The target is a YCII-related domain-containing protein from Cryptococcus neoformans var. neoformans.

Target sequence: MFSPQPHQSRDCKRLNAITCIKRSRGGPTRTLFPVITSKSKFHFQANKMPLYLCVCPDYPNVFEKRLAAREAHLAGSKVSREAGTTLFGRAYMDEASATSNTRPKVEVPAGQIGTGTLGSTMLYRFPTIEEAWERIKSDPYWVQGVWDKERVTVNELAYLPTDETLKLVS

Starting nanobody, numbered sequentially along the chain: QVQLVESGGGLVQAGGSLRLSCAASGSSISTYAMGWYRQAPGKQRDFLAVIYRSGRIIYADSVKGRFTISRDNAKNTAYLQMNSLKVEDTAVYYCAAIGPGKDDDDYWGQGTQVTVSS

Predicted structure:
Amino acid sequence: MFSPQPHQSRDCKRLNAITCIKRSRGGPTRTLFPVITSKSKFHFQANKMPLYLCVCPDYPNVFEKRLAAREAHLAGSKVSREAGTTLFGRAYMDEASATSNTRPKVEVPAGQIGTGTLGSTMLYRFPTIEEAWERIKSDPYWVQGVWDKERVTVNELAYLPTDETLKLVS
Amino acid sequence: QVQLVESGGGLVQAGGSLRLSCAASGSSISTYAMGWYRQAPGKQRDFLAVIYRSGRIIYADSVKGRFTISRDNAKNTAYLQMNSLKVEDTAVYYCAAIGPGKDDDDYWGQGTQVTVSS
Repeated sequence: MFSPQPHQSRDCKRLNAITCIKRSRGGPTRTLFPVITSKSKFHFQANKMPLYLCVCPDYPNVFEKRLAAREAHLAGSKVSREAGTTLFGRAYMDEASATSNTRPKVEVPAGQIGTGTLGSTMLYRFPTIEEAWERIKSDPYWVQGVWDKERVTVNELAYLPTDETLKLVS
Repeated sequence: QVQLVESGGGLVQAGGSLRLSCAASGSSISTYAMGWYRQAPGKQRDFLAVIYRSGRIIYADSVKGRFTISRDNAKNTAYLQMNSLKVEDTAVYYCAAIGPGKDDDDYWGQGTQVTVSS
């Protein structure tokens, strides 16, 4: 049976924002450093961090913008994967460009992007949905107008116990 | 509404250092992620660094190890310490306050010029 407890980041944060009085534990705590019981702990907070599925559709006709921002986007993605906050990320394509039951690989010619590319998708691990949005809105593809800001969606995945040890190889 | 004003830019020799400040008014930066970007003439605005509300930081590869972002919520200010400056770092540097949700506004400063001479 899946843990009935709601993810700490979502409810805890909202309760703190709602109450005028400062709840002892809702706020961002400065005592996160130092991790006195440090290491040996797969402390509950680390093992229960939510997963956010992000779908970031591109604006039409953004080929040049995506190319220009790509190096910076990939650099940020590398850092996020090394830190464990990006578990998965890649471009996704329209049905006509990518799929059949036999699924031959469709190679994009060198120097072309956006042929069949519809946007980006990522799986993020963050304590709160706000942090996932902050990551998306700081990304070069957001800042340079590649991702369609009106169509980006971020949803928390339903918790599974195996998420606590989930690792996705790039 | 948040207003951001960058300062601390100027002329510096290659290998030198500068510390940029981004002073905010109108609202506390404690509810925002703070980022630094730059734009050279004829180029798009490049990402440099962001510090999230959690304290988590991301740097672009081009500046990692040379630049340090920080924030002081009590002074309502974000900083970018730039060391080992190169001619390639010449640009207008912009500070951003990034709202925590899809519908929350993001705010930008007007920029400060950094010029690195060889």

All structures and outcomes here come from computation, not from experiment.

## Positions 56 and 99

The binder's Arg56, in CDR2, rests against target Thr85, and its Gly99, in CDR3, makes a backbone hydrogen bond to target Lys137. If I introduce leucine in place of Arg56 and tyrosine in place of Gly99, does predicted binding go down?

Yes, it drops, and the starting design remains the parent. Leu56 only grazes target Thr85 and Phe126, while Tyr99 keeps the backbone bond. Leucine may lack the reach needed here, though either substitution could be responsible.

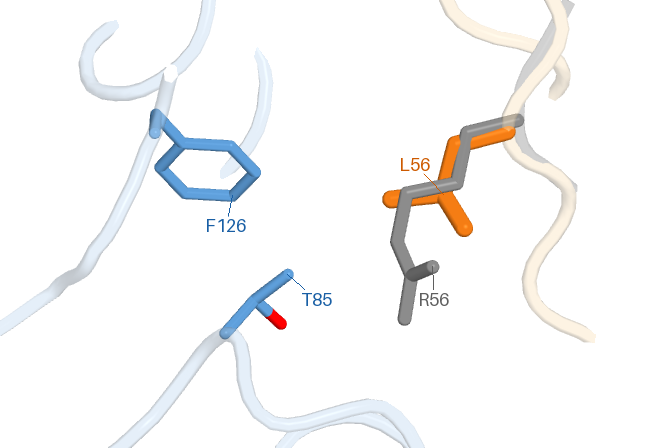
Leucine in place of Arg56 near target Thr85 and Phe126, with the old side chain gray, the new one orange and target residues blue. Each close-up shows one of several predicted models, with close polar atoms joined by dashes; only those that persist from model to model count as bonds in the text.

## Positions 52 and 99

In the binder's CDR2, Tyr52 lies against target Glu134 and Arg135 and hydrogen-bonds to Ser138. Would a variant with glutamate in place of Tyr52 and serine in place of the backbone-bonded Gly99 lose grip on the target?

Yes, its modelled grip would loosen, so the parent stays. Ser99 retains the backbone bond, but Glu52 contacts only target Glu134. Trading a broad ring for a like charge is probably unfavorable.

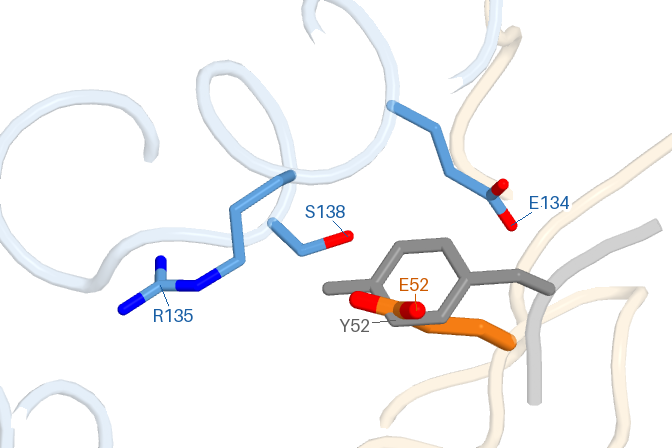
Glutamate in place of Tyr52, with target Glu134, Arg135 and Ser138.

## Positions 58 and 101

The binder's Ile58, in CDR2, touches target Val79 and Arg135, and its Gly101, in CDR3, bonds through the backbone to Lys137. Does methionine in place of Ile58, with serine in place of Gly101, hurt or help?

It helps predicted binding, and this variant becomes the parent. Met58 keeps both contacts and adds target Gly76, while Ser101 preserves the backbone bond. Flexible, nonpolar methionine may fit this helical surface better, although the pair shares the credit.

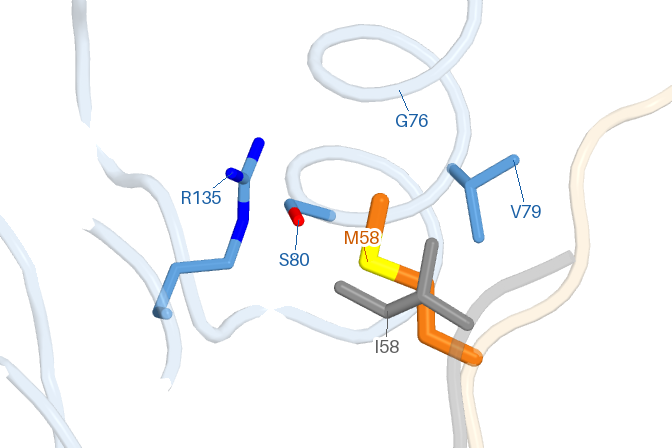
Methionine in place of Ile58, with target Gly76, Val79 and Arg135.

## Positions 101 and 104

The binder's Ser101 and Asp104, both in CDR3, make backbone hydrogen bonds to target Lys137. If I put glycine in place of Ser101 and glycine in place of Asp104, does binding fall?

Yes, it is predicted to fall, and neither is kept. Both bonds survive, but the binder's Pro100 leaves target Glu130, and its Gln44 loses a bond to Ala69. Two added glycines may make the loop too flexible.

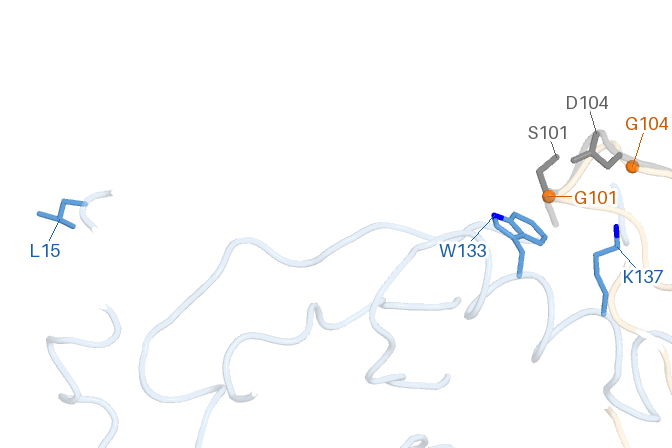
Glycine in place of Ser101 and Asp104, with target Trp133 and Lys137.

## Positions 101 and 102

Next to the backbone-bonded Ser101, the binder's Lys102 lies against target Trp133 and Glu150 and hydrogen-bonds to the backbones of Glu150 and Val152. With asparagine in place of Ser101 and serine in place of Lys102, would the grip weaken?

Yes, the computed grip would weaken greatly, so the parent stands. Asn101 still bonds to target Lys137, but Ser102 retains only Trp133. Serine is probably too short to reach the backbone that lysine engages.

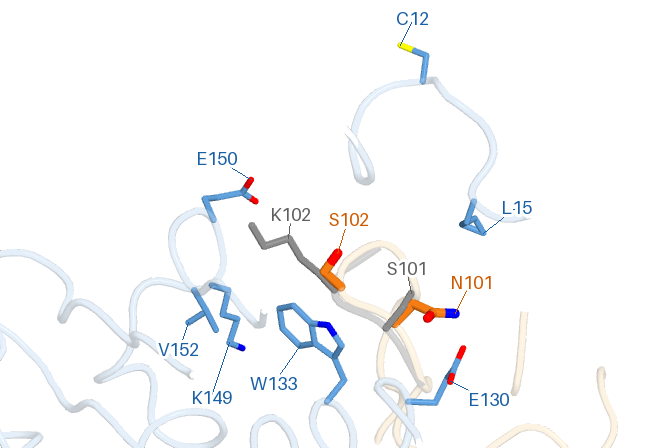
Serine in place of Lys102 and asparagine in place of Ser101, with target Trp133, Glu150 and Val152.

## Positions 54 and 99

The binder's Ser54, in CDR2, hydrogen-bonds to target Glu131, and its Gly99 to Lys137. Is asparagine in place of Ser54, with arginine in place of Gly99, a help or a hindrance?

It is a major hindrance to predicted binding, and both are dropped. Arg99 keeps the backbone bond, but Asn54 scarcely meets target Glu131. The parent's salt bridges from Arg56 to target Glu131 and from Asp61 to target Lys78 also disappear, suggesting that the larger side chains disturb the wider fit.

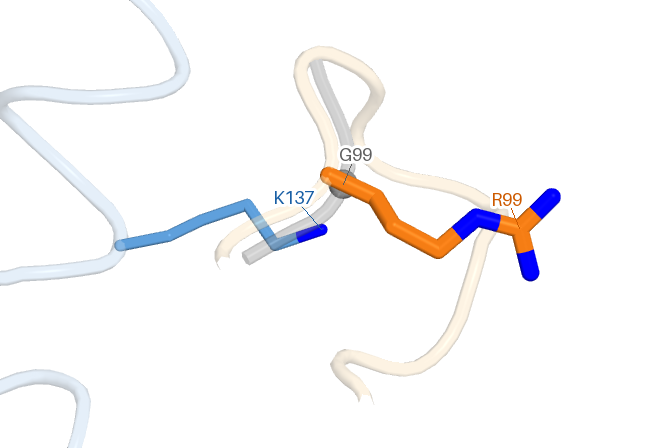
Arginine in place of Gly99, with target Lys137.

## Positions 58 and 106

The binder's Met58 covers target Gly76, Val79 and Arg135, and its Asp106, in CDR3, forms a salt bridge with Lys137. If I introduce asparagine in place of Met58 and histidine in place of Asp106, does binding decline?

Yes, predicted binding declines sharply, leaving the parent unchanged. Asn58 touches only target Val79. His106 lies against target Lys137 and Trp142 and bonds to the Lys137 backbone, but forms no salt bridge. Lost packing and lost charge pairing may both matter.

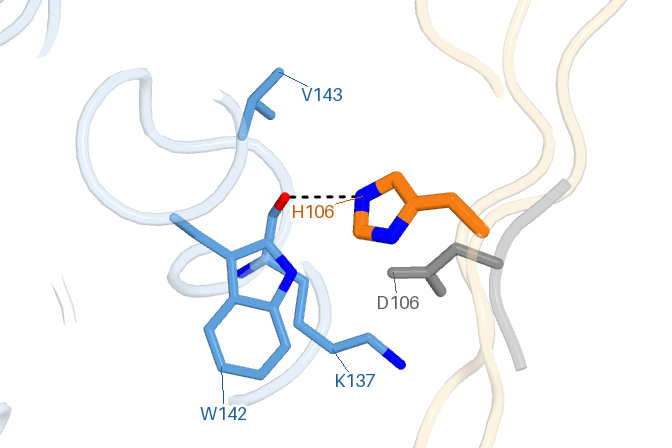
Histidine in place of Asp106, with target Lys137, Trp142 and Val143.

## Positions 54 and 56

The binder's Ser54 hydrogen-bonds to target Glu131, while its Arg56 forms a salt bridge with that glutamate and touches Phe126. Would aspartate in place of Ser54 and serine in place of Arg56 loosen the hold?

Yes, the modelled hold would be much looser, and the parent is retained. Ser56 finds no lasting contact, and Asp54 sits near target Glu131, which has probably exchanged two partners for a repelling neighbor.

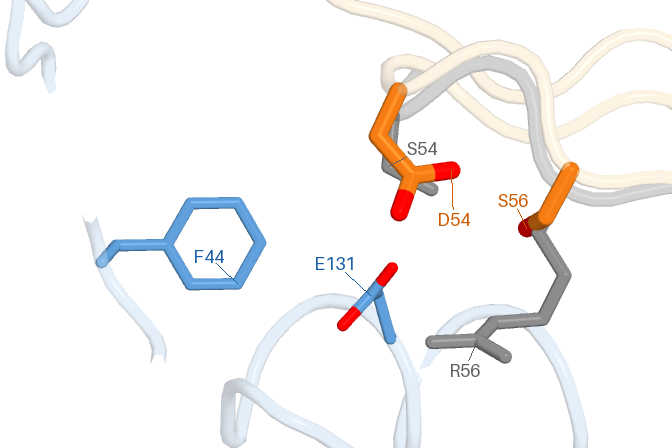
Serine in place of Arg56 and aspartate in place of Ser54, with target Phe44 and Glu131.

## Positions 58 and 101 again

The binder's Met58 rests on target Gly76, Val79 and Arg135, and its Ser101 bonds to Lys137. Does arginine in place of Met58, with threonine in place of Ser101, hurt or help?

It hurts predicted binding, so neither is carried forward. Thr101 keeps the backbone bond. Arg58 gains a hydrogen bond to target Ser138 but leaves Gly76 and Val79 and brings positive charge against Arg135, which likely outweighs the new bond.

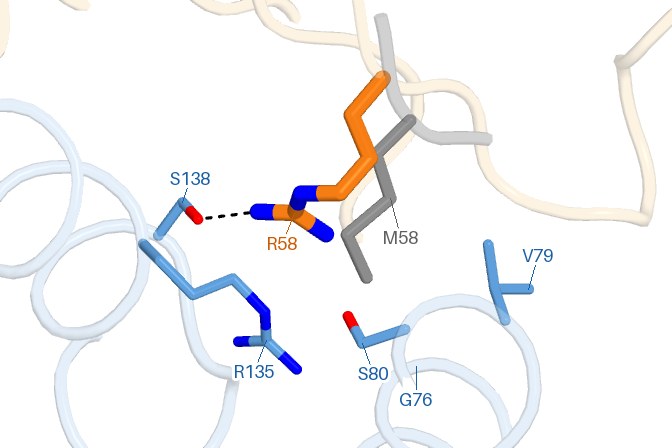
Arginine in place of Met58, with target Gly76, Val79, Arg135 and Ser138.

## Positions 102 and 106

The binder's Lys102 bonds to the backbones of target Glu150 and Val152, and its Asp106 pairs with Lys137. If I use methionine in place of Lys102 and glycine in place of Asp106, does binding go down?

Yes, steeply in the prediction, and the parent stays. No reliable bound arrangement emerges, so new contacts cannot be read. Methionine lacks lysine's amino group and glycine has no charge, so two anchors are presumably lost together.

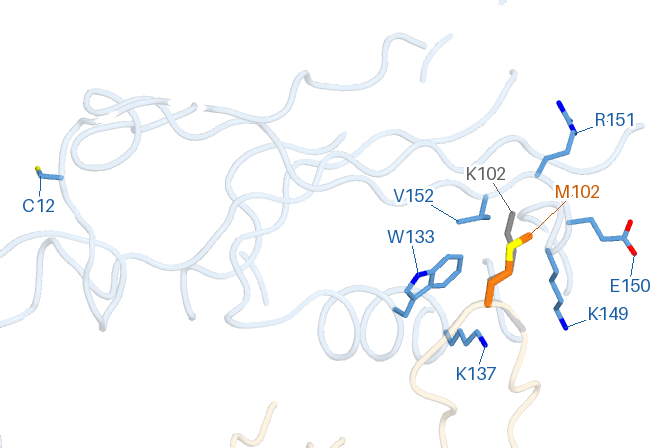
Methionine in place of Lys102, with target Trp133, Glu150 and Val152.

## Positions 31 and 104

The binder's Thr31, in CDR1, makes no consistent target contact, and its Asp104 bonds through the backbone to target Lys137. Would a variant with arginine in place of Thr31 and isoleucine in place of Asp104 lose grip?

No, its predicted grip would tighten, and it becomes the parent. Arg31 also has no stable contact, and Ile104 keeps the backbone bond. Target Glu134 gains a contact with the binder's Pro100 but loses a salt bridge with its Arg53. These contacts do not explain the gain.

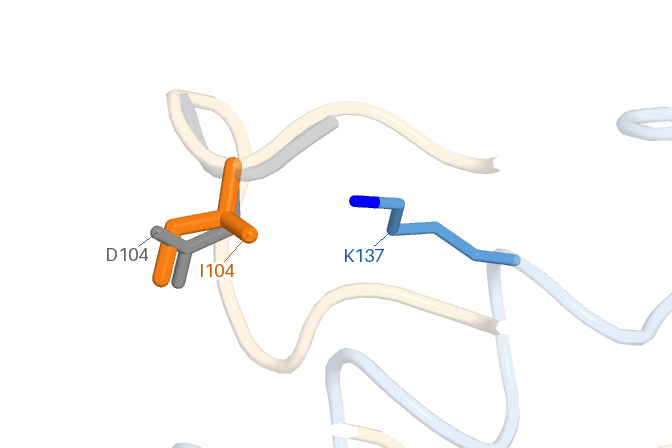
Isoleucine in place of Asp104, with target Lys137.

## Positions 98 and 106

In the binder's CDR3, Ile98 lies against target Lys137 and Ser138, while Asp106 pairs with Lys137 and now hydrogen-bonds to Trp142. Does proline in place of Ile98, with leucine in place of Asp106, help or harm?

It does great harm to predicted binding, and both are discarded. Pro98 shifts to target Glu134, and Leu106 only brushes Lys137 and Val143. The binder's Asp105 picks up target Trp142 and Lys149, apparently without compensating. Proline may reshape the loop, and leucine cannot make aspartate's polar bonds.

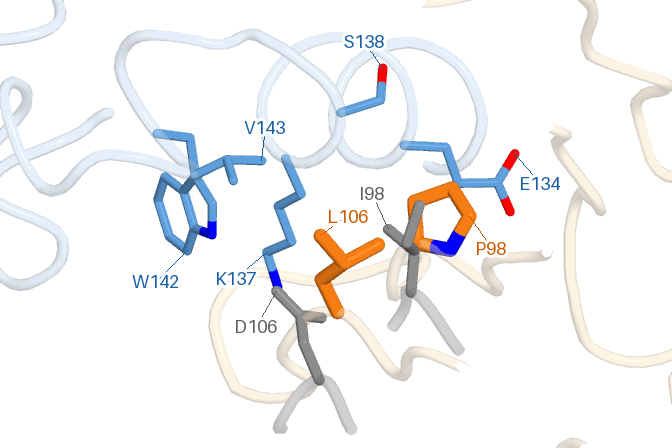
Proline in place of Ile98 and leucine in place of Asp106, with target Glu134, Lys137, Ser138 and Trp142.

## Positions 59 and 106

The binder's Tyr59, in CDR2, just skims target Val79, and its Asp106 engages Lys137 and Trp142. If I introduce histidine in place of Tyr59 and asparagine in place of Asp106, does binding drop?

Yes, computed binding drops a long way, so the parent remains. His59 is as marginal as tyrosine. Asn106 touches target Lys137 and bonds to its backbone, but loses the salt bridge and the Trp142 bond. Since asparagine resembles aspartate in shape, the missing charge is the likeliest cause.

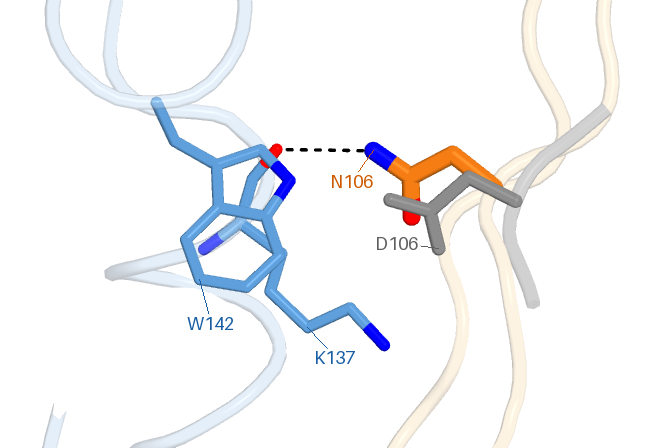
Asparagine in place of Asp106, with target Lys137 and Trp142.

## Positions 99 and 102

The binder's Gly99 bonds to target Lys137, and its Lys102 reaches past Trp133 to the Glu150 and Val152 backbones. With glutamate in place of Gly99 and tyrosine in place of Lys102, would the hold slacken?

Yes, the predicted hold would slacken severely, and neither is adopted. The complex cannot be modelled with confidence. Tyrosine probably cannot reproduce lysine's bonds, and a side chain at position 99 may disturb the loop.

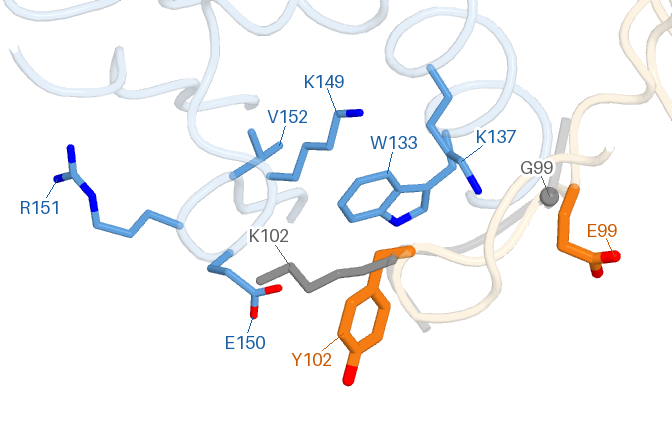
Tyrosine in place of Lys102 and glutamate in place of Gly99, with target Trp133, Lys137, Glu150 and Val152.

## Positions 52 and 56

The binder's Tyr52 now spans target Phe126, Glu131, Glu134 and Arg135, while its Arg56 touches Phe126 and pairs with Glu131. Does leucine in place of Tyr52, with aspartate in place of Arg56, hurt or help?

It hurts badly in the prediction, and the parent is kept. Leu52 makes only glancing contact with target Glu134, and Asp56 sits near the like-charged Glu131. Lost ring packing and charge repulsion probably both contribute.

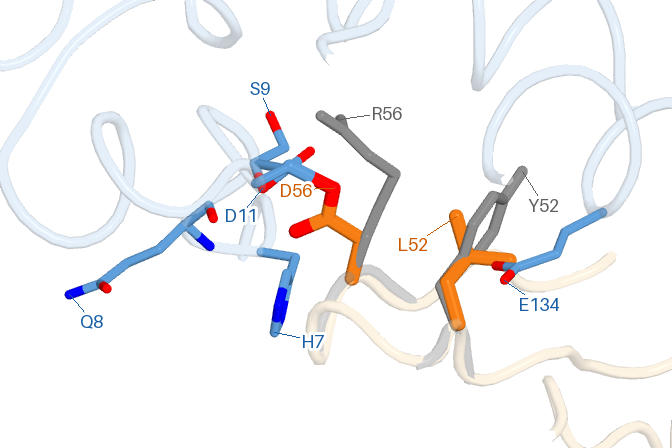
Aspartate in place of Arg56 and leucine in place of Tyr52, with target Asp11 and Glu134.

## What the predictions favor

The best design has arginine in place of Thr31, methionine in place of Ile58, serine in place of Gly101 and isoleucine in place of Asp104. It is predicted to bind far better than the starting nanobody, with a confidently modelled interface.

Final sequence: QVQLVESGGGLVQAGGSLRLSCAASGSSISRYAMGWYRQAPGKQRDFLAVIYRSGRIMYADSVKGRFTISRDNAKNTAYLQMNSLKVEDTAVYYCAAIGPSKDIDDYWGQGTQVTVSS

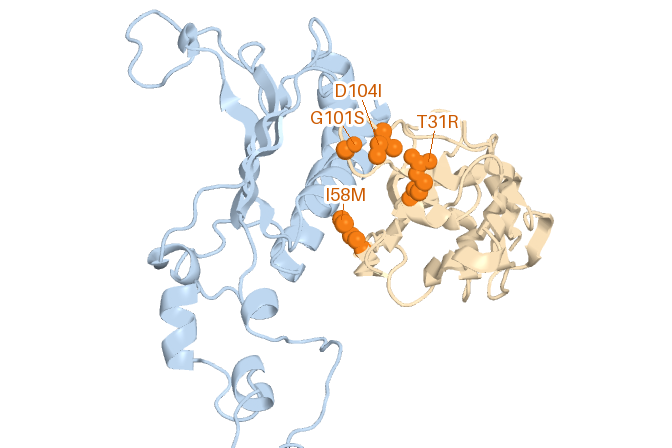
The final complex, with the target pale blue, the binder pale orange and the substituted side chains as orange spheres.

Substitutions come in pairs, so each preference is an inference. In CDR3, the predictions favor a negative charge at 106 for target Lys137, and lysine at 102 for Trp133 and the Glu150 and Val152 backbones. Binder positions 99, 101 and 104 hold target Lys137 through their backbones, with glycine favored at 99 and isoleucine packing alongside at 98.

In CDR2, they favor an aromatic ring at 52, a small hydrogen-bond donor at 54 and arginine at 56 around target Glu131, and flexible, nonpolar methionine at 58. The binder's framework residues Tyr37, Gln44, Arg45, Asp61 and Trp108 add contacts but are untested.

The predictions argue against acidic side chains facing target Glu131 or Glu134, positive charge beside target Arg135, and any loss of the binder's Lys102 or Asp106.